The starting design was a minibinder of 87 residues directed at a WYL domain-containing protein from Methylococcales. All structures and binding outcomes described here came from computation, and none was measured.

Target sequence: MELTDYIASNRAVAEAVCQRLAHEIDKLGLSATVTYPQYEGSSFELIKDPYTGQQNLCCYWFDQHKRHRLGRLQFNSDGSFYAEYDVSQPHPTKKKWFIESVTAWGQADNMKAEAKLLPMAQ

Starting design: GFPPDLEDLEDLSFEELMRLLRDLARELGVPFDYDPDRPSDAARYYSFFRRNYANFSEAQRYLFDLFRYIFRRFRGDFDDDGLRYFQ

The two are predicted to dock like this:
Amino acid sequence: MELTDYIASNRAVAEAVCQRLAHEIDKLGLSATVTYPQYEGSSFELIKDPYTGQQNLCCYWFDQHKRHRLGRLQFNSDGSFYAEYDVSQPHPTKKKWFIESVTAWGQADNMKAEAKLLPMAQ
Amino acid sequence: GFPPDLEDLEDLSFEELMRLLRDLARELGVPFDYDPDRPSDAARYYSFFRRNYANFSEAQRYLFDLFRYIFRRFRGDFDDDGLRYFQ
């Protein structure tokens, strides 16, 4: 199966994940400078899973100006998916930065999402 | 209460955090024979967590968050297949 076939088969879920992640980011009440995951800005490739050895479609999001990877979405062979997207923010009470890690996961018909504080590496 | 917010673990050493991770994995029935000194194990377990996340309970998802926290804090961030920053 070619990459373009995998992309076409998963397009609706990928678009829904982008919308859900953006929704969860908005709920955080962050500054106006947040870069959102958008389907049109996504990069796709097939990755050999280092645990199973199976090919999985992965979608990546990058900072437009700096080419930093901000997040990823993985489609699993059992029809489930997992996505994470990181938003760097100043810590609310300490003089340092932290990452809000926004995740979305599940099946095409049952998506869940949440945001979690994930401290920066020191 | 348990599980603690990850920020509250800031004072724990790598060894203390790895012991917590291993003990929690055992308590939750998640296979975790990970060797922190072997970079290939990190990639395999990161993939294991991502692959199974949809089937995890809330407590098992916390286990993955703890895994990510430890490796971001002490080994660097994960990139593409979760390998780039391990020794």

The binder lay with helices 3 and 4 across the target's strands. Its Tyr53 and Phe64 rested against the target's Tyr82, while its Arg68 and Arg72 paired with the target's Glu84 and Asp86. Helix 1 and a loop added peripheral salt bridges. This design was the first lead, and each mutant was built on the lead of the moment.

## Mutant 1

The binder received aspartate in place of Glu10, lysine in place of Arg50, tyrosine in place of Arg68 and leucine in place of Phe78. Glu10 had paired with target Lys94 and Lys96, Arg50 had touched target Gln74 and Tyr82, and Arg68 had held target Glu84 and Ser101.

This mutant was predicted to stick far worse than the current lead. No reliable binding arrangement emerged, possibly because shorter or uncharged side chains disrupted the polar pairings.

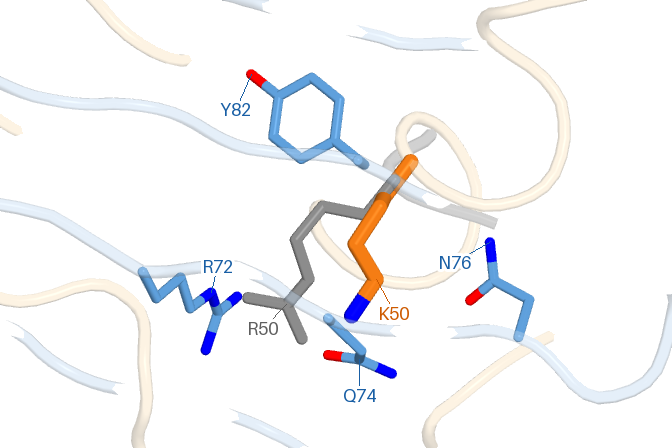
Lysine (orange) in place of Arg50 (gray), with target Arg72, Gln74, Asn76 and Tyr82 (blue). The close-ups each come from a single predicted structure, whose polar contacts are dashed; a bond that most other predictions lack is treated as absent in the text.

## Mutant 2

Lysine went in place of the binder's Arg61, valine in place of Phe64, aspartate in place of Tyr69 and alanine in place of Phe78. The first three had rested on target Trp105, Tyr82 and Pro119, respectively.

The substitutions left a much weaker binder in the prediction, with no settled position. Losing aromatic packing may have contributed.

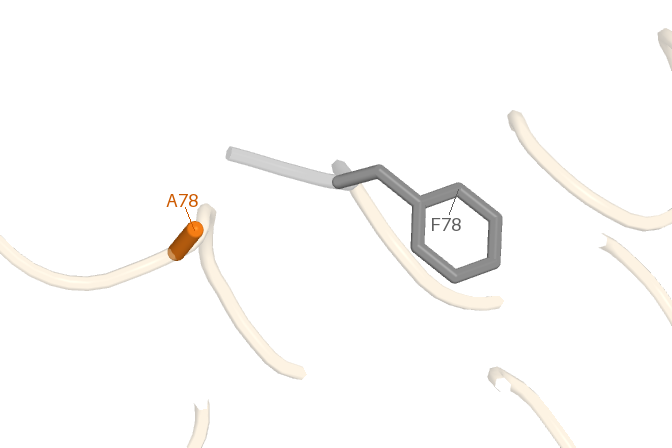
Alanine in place of Phe78, overlaid on the lead's pose, with no target residue nearby.

## Mutant 3

This binder carried glutamate in place of Arg44, tyrosine in place of Arg68, serine in place of Arg72 and glycine in place of Asp81. The arginines had met target Tyr51, Glu84 and Asp86, respectively.

As a result, predicted affinity fell steeply, and docking became uncertain. Removing both positive charges facing that acidic patch was a plausible cause.

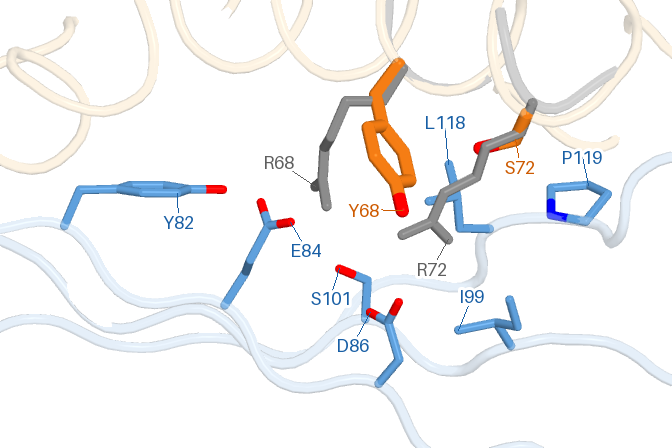
Tyrosine in place of Arg68 and serine in place of Arg72, overlaid near target Glu84 and Asp86.

## Mutant 4

The only substitution was glutamate in place of the binder's Arg72, which had paired with target Asp86 and leaned on Leu118.

The binder bearing it was expected to stick far worse than the current lead. It found no dependable placement, probably because the new carboxylate repelled target Asp86.

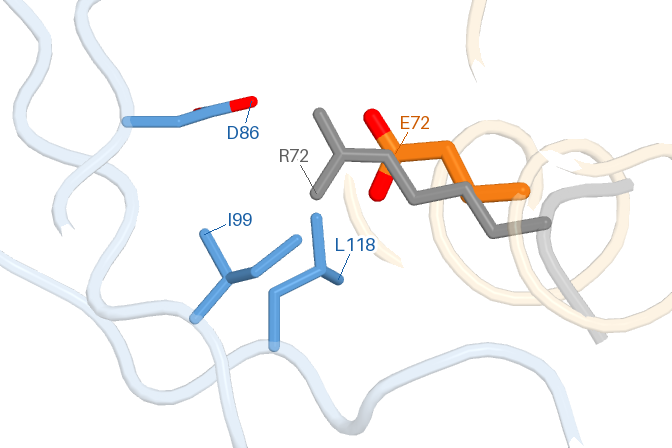
Glutamate in place of Arg72, overlaid near target Asp86, Ile99 and Leu118.

## Mutant 5

The binder took tyrosine in place of Arg61, isoleucine in place of Phe64, proline in place of Arg72 and proline in place of Asp79. The first three had touched target Trp105, Tyr82 and Asp86, respectively; Asp79 had only grazed target Arg69.

These changes left a far weaker modelled binder, without a clear orientation. Proline lacks a backbone amide hydrogen and may have distorted helix 4.

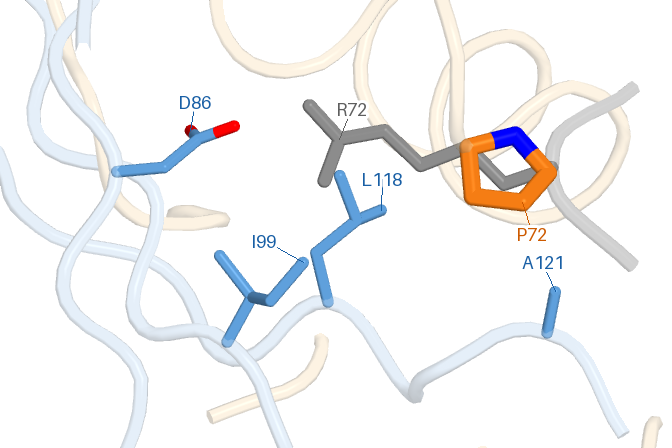
Proline in place of Arg72, overlaid near target Asp86, Ile99 and Leu118.

## Mutant 6

Proline went in place of the binder's Asp65, valine in place of Tyr69, histidine in place of Phe78 and serine in place of Asp80. The aspartates had paired with target Lys116 and Arg69, and Tyr69 had covered target Pro119.

Computed affinity dropped sharply, and no convincing complex formed. A proline within helix 4 was again a suspect.

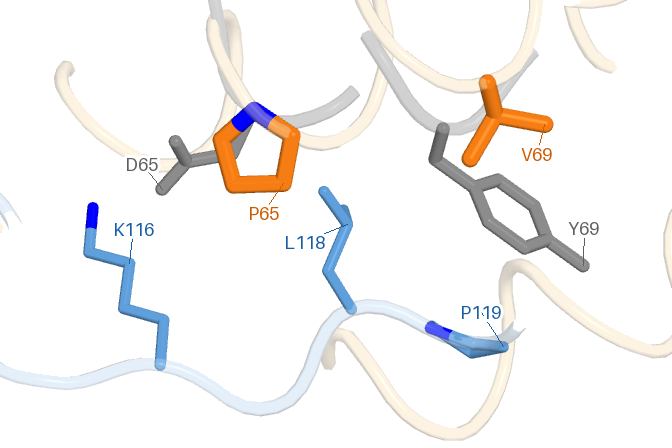
Proline in place of Asp65 and valine in place of Tyr69, overlaid near target Lys116 and Pro119.

## Mutant 7

This binder had tyrosine in place of Arg44, asparagine in place of Arg50, isoleucine in place of Tyr53 and tyrosine in place of Arg68. The original residues had reached target Tyr51, Gln74, Trp105 and Glu84, respectively, and the middle two also touched Tyr82.

It was predicted to stick much worse than the current lead, with its placement unresolved. Smaller side chains may have left target Tyr82 poorly covered.

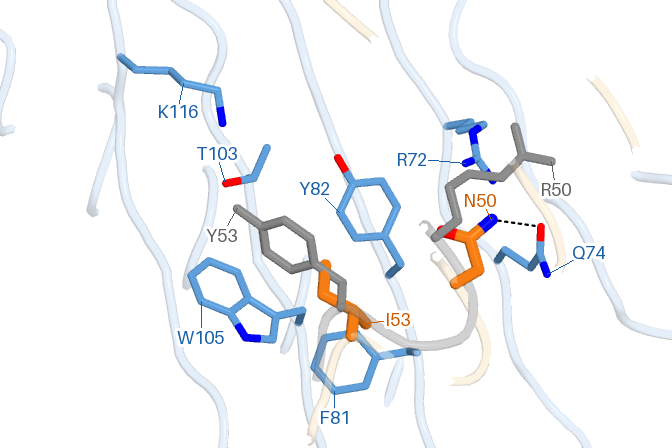
Asparagine in place of Arg50 and isoleucine in place of Tyr53, near target Gln74, Tyr82 and Trp105.

## Mutant 8

The binder received proline in place of Glu7, glutamine in place of Glu10, leucine in place of Arg68 and methionine in place of Arg72. The glutamates had paired with target lysines, and the arginines with target Glu84 and Asp86.

The set left a far weaker binder by prediction, with no trustworthy pose. Neutralizing so many charged partners together probably cost too much.

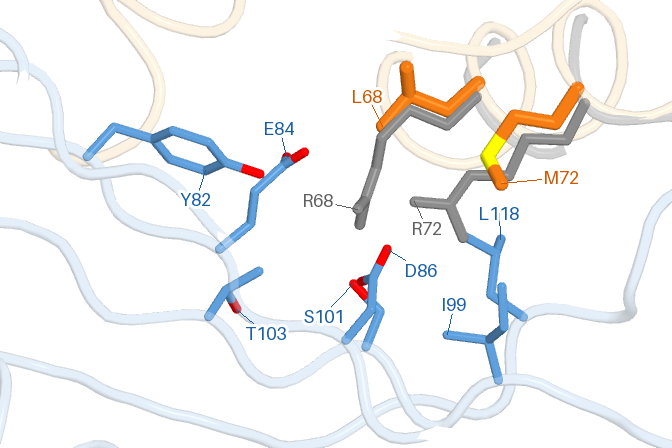
Leucine in place of Arg68 and methionine in place of Arg72, overlaid near target Glu84, Asp86 and Ile99.

## Mutant 9

The single substitution was tyrosine in place of the binder's Asp65, which had paired with target Lys116 but sat close to the like-charged Glu114.

Predicted affinity increased, and this mutant became the current lead. Tyr65 packed against target Lys116 and hydrogen-bonded to Thr103 and Glu114, apparently turning a repulsion into an attraction. Elsewhere, the binder's Arg68 switched from target Glu84 to Asp86.

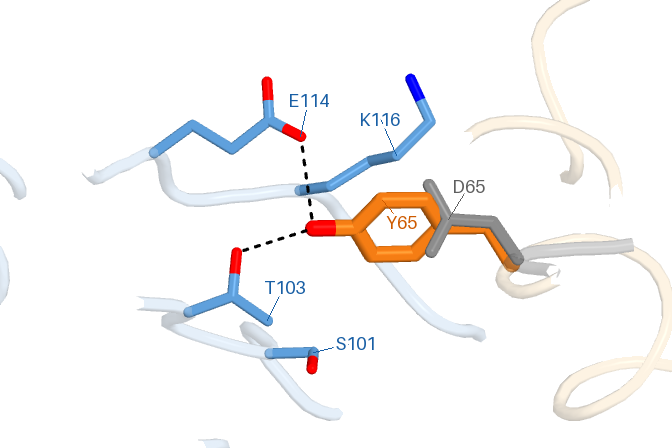
Tyrosine in place of Asp65, with target Thr103, Glu114 and Lys116.

## Mutant 10

Aspartate went in place of the binder's Glu7, leucine in place of Arg61, methionine in place of Arg68 and glutamate in place of Asp79. Their target partners had included His91, Trp105, Asp86 and Arg69, respectively.

This mutant was modelled as sticking far worse than the current lead, without a definite pose. Methionine could not reproduce Arg68's salt bridge, which may have mattered.

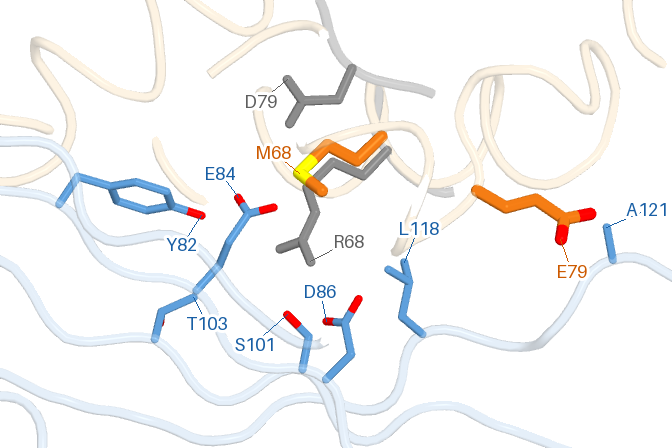
Methionine in place of Arg68 and glutamate in place of Asp79, overlaid with target Glu84, Asp86 and Ser101.

## Mutant 11

The binder carried aspartate in place of Tyr53, arginine in place of Ala54, aspartate in place of Tyr65 and glycine in place of Asp79. These had contacted target Trp105, Gly106, Glu114 and Arg69, respectively.

The changes left a much weaker predicted binder, of uncertain orientation. Asp65 undid the previous gain, and Asp53 probably suited its aromatic surroundings poorly.

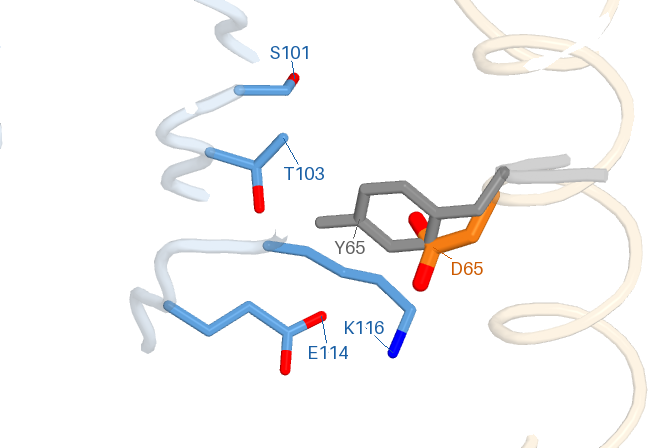
Aspartate in place of Tyr65, overlaid near target Thr103, Glu114 and Lys116.

## Mutant 12

This binder had tyrosine in place of Arg50, glutamine in place of Asp80, isoleucine in place of Asp81 and tyrosine in place of Phe86. Arg50 had paired with target Glu84, both aspartates with target Arg72, and Asp81 also with target Arg69.

As a result, expected affinity decreased. Tyr50 still touched target Tyr82 and hydrogen-bonded to Glu84, but the other new residues made no lasting contact. The lost salt bridges likely outweighed what the ring offered.

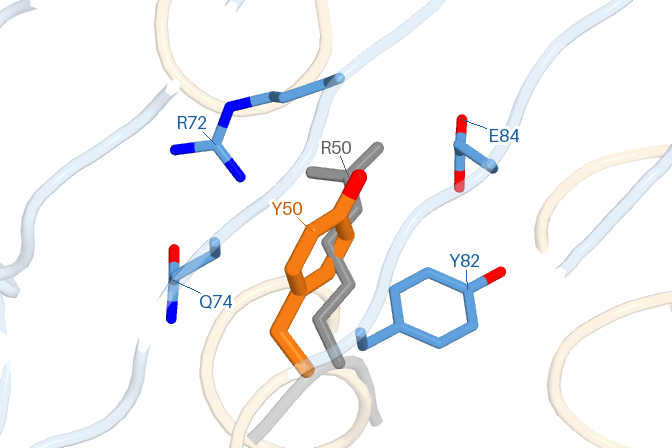
Tyrosine in place of Arg50, with target Arg72, Gln74, Tyr82 and Glu84.

## Mutant 13

The binder took phenylalanine in place of both Tyr53 and Tyr69, and asparagine in place of both Asp81 and Leu83. Tyr53 had touched target Tyr82 and Trp105, Tyr69 target Pro119, and Asp81 target Tyr60, Arg69 and Arg72.

It was predicted to stick better and became the current lead. Both rings kept their partners, suggesting that the hydroxyls were dispensable. Asn81 hydrogen-bonded to target Arg72, and the binder's Arg61 gained a salt bridge to target Glu114. No single substitution could be credited.

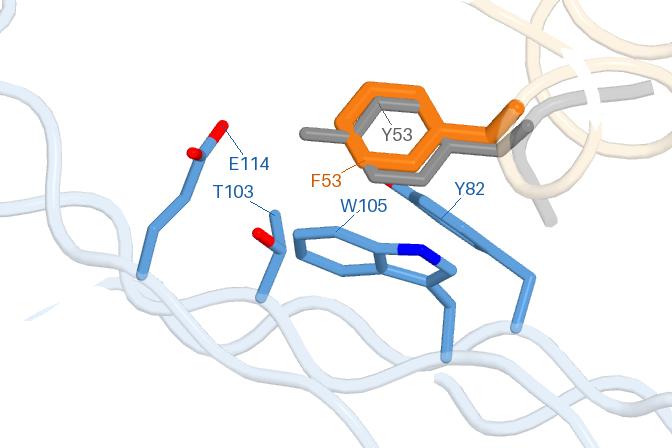
Phenylalanine in place of Tyr53, with target Tyr82, Thr103 and Trp105.

## Mutant 14

Leucine went in place of the binder's Pro3, phenylalanine in place of Leu6, alanine in place of Leu28 and phenylalanine in place of Arg72. Leu6 had touched target Pro119, and Arg72 target Asp86 and Ile99.

Together they left a stronger computed binder, which became the current lead. The pose shifted, with Phe6 against target Leu118 and Pro119, and Phe72 against target Ile99 and Met120. Hydrophobic packing may have repaid the lost salt bridge, without the repulsion suspected for glutamate at position 72.

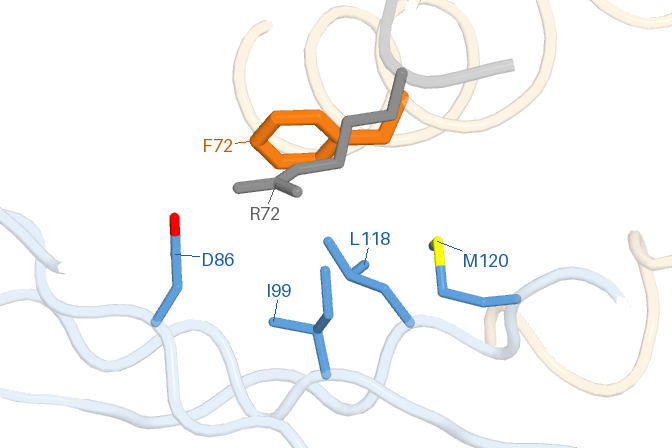
Phenylalanine in place of Arg72, with target Asp86, Ile99 and Met120.

## Mutant 15

The binder received methionine in place of Phe6, threonine in place of Arg44, histidine in place of Ser47 and leucine in place of Arg51. Phe6 had covered target Leu118 and Pro119, while the others had gripped target Asp49, Tyr51 and Thr52.

Modelled affinity fell substantially. Met6 moved to target Lys116, Thr44 and His47 lost steady contact, and Leu51 merely brushed target Gln74 and Asn76. Helix 3 had apparently lost an anchor.

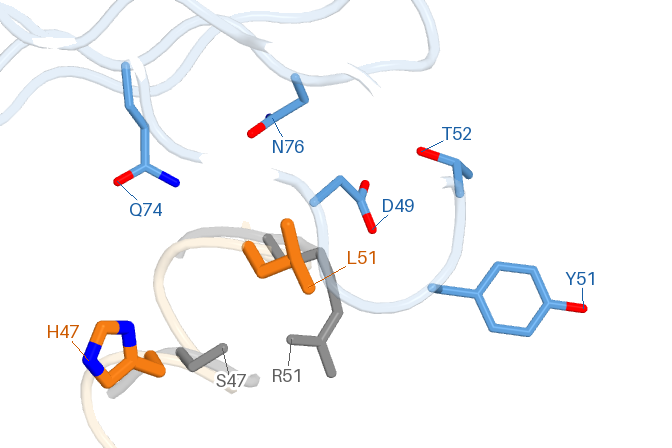
Leucine in place of Arg51 and histidine in place of Ser47, near target Asp49, Tyr51 and Thr52.

## Mutant 16

This binder carried methionine in place of Phe6, glutamate in place of Arg51, tyrosine in place of Phe53 and leucine in place of Ala54. Phe6 had touched target Pro119, Arg51 had paired with target Asp49, and the last two had met target Trp105.

It was predicted to stick far worse than the current lead and could not be placed reliably. Earlier leads had tolerated Tyr53, so repulsion between Glu51 and target Asp49 seemed a likelier contributor.

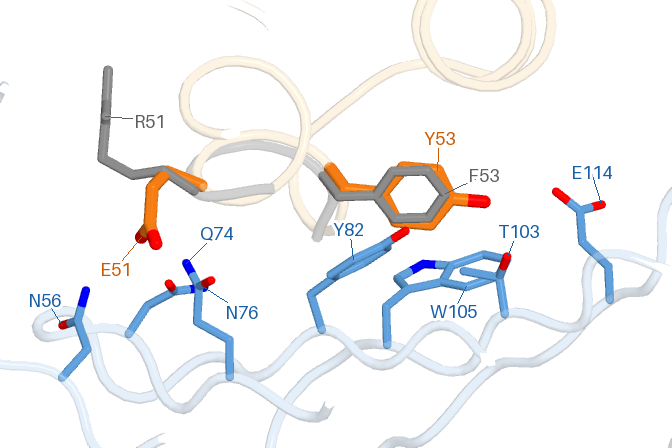
Tyrosine in place of Phe53 and glutamate in place of Arg51, overlaid near target Asn76, Tyr82 and Trp105.

## What the target asked of a binder

Mutant 14, which retained the substitutions of mutants 9 and 13, was the best design. It was predicted to bind far better than the start, through a confidently modelled interface.

Final design: GFLPDFEDLEDLSFEELMRLLRDLAREAGVPFDYDPDRPSDAARYYSFFRRNFANFSEAQRYLFYLFRFIFFRFRGDFDDNGNRYFQ

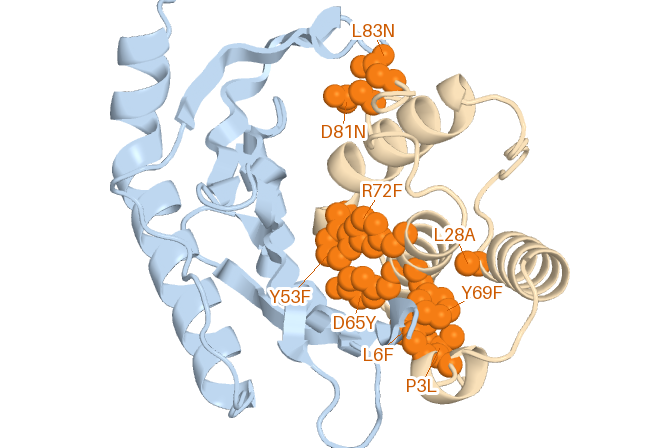
The final complex, with the target pale blue, the binder pale orange and substituted side chains as orange spheres.

The predictions favored aromatic rings at binder positions 53 and 64, over target Tyr82, and at 6, 69 and 72, over the hydrophobic patch formed by target Ile99 and Leu118 to Met120. Tyrosine at binder position 65, facing target Thr103, Glu114 and Lys116, was the only gain shown in isolation. Around these rings, the favored designs kept Arg50 and Arg68 for target Glu84 and Asp86, Arg61 for target Trp105 and Glu114, and Ser47 and Arg51 for target Asp49.

The predictions disfavored acidic side chains facing target carboxylates, most clearly at binder positions 65 and 72. On weaker evidence from combined substitutions, they also argued against helical prolines, shrinking the central rings and replacing Arg68.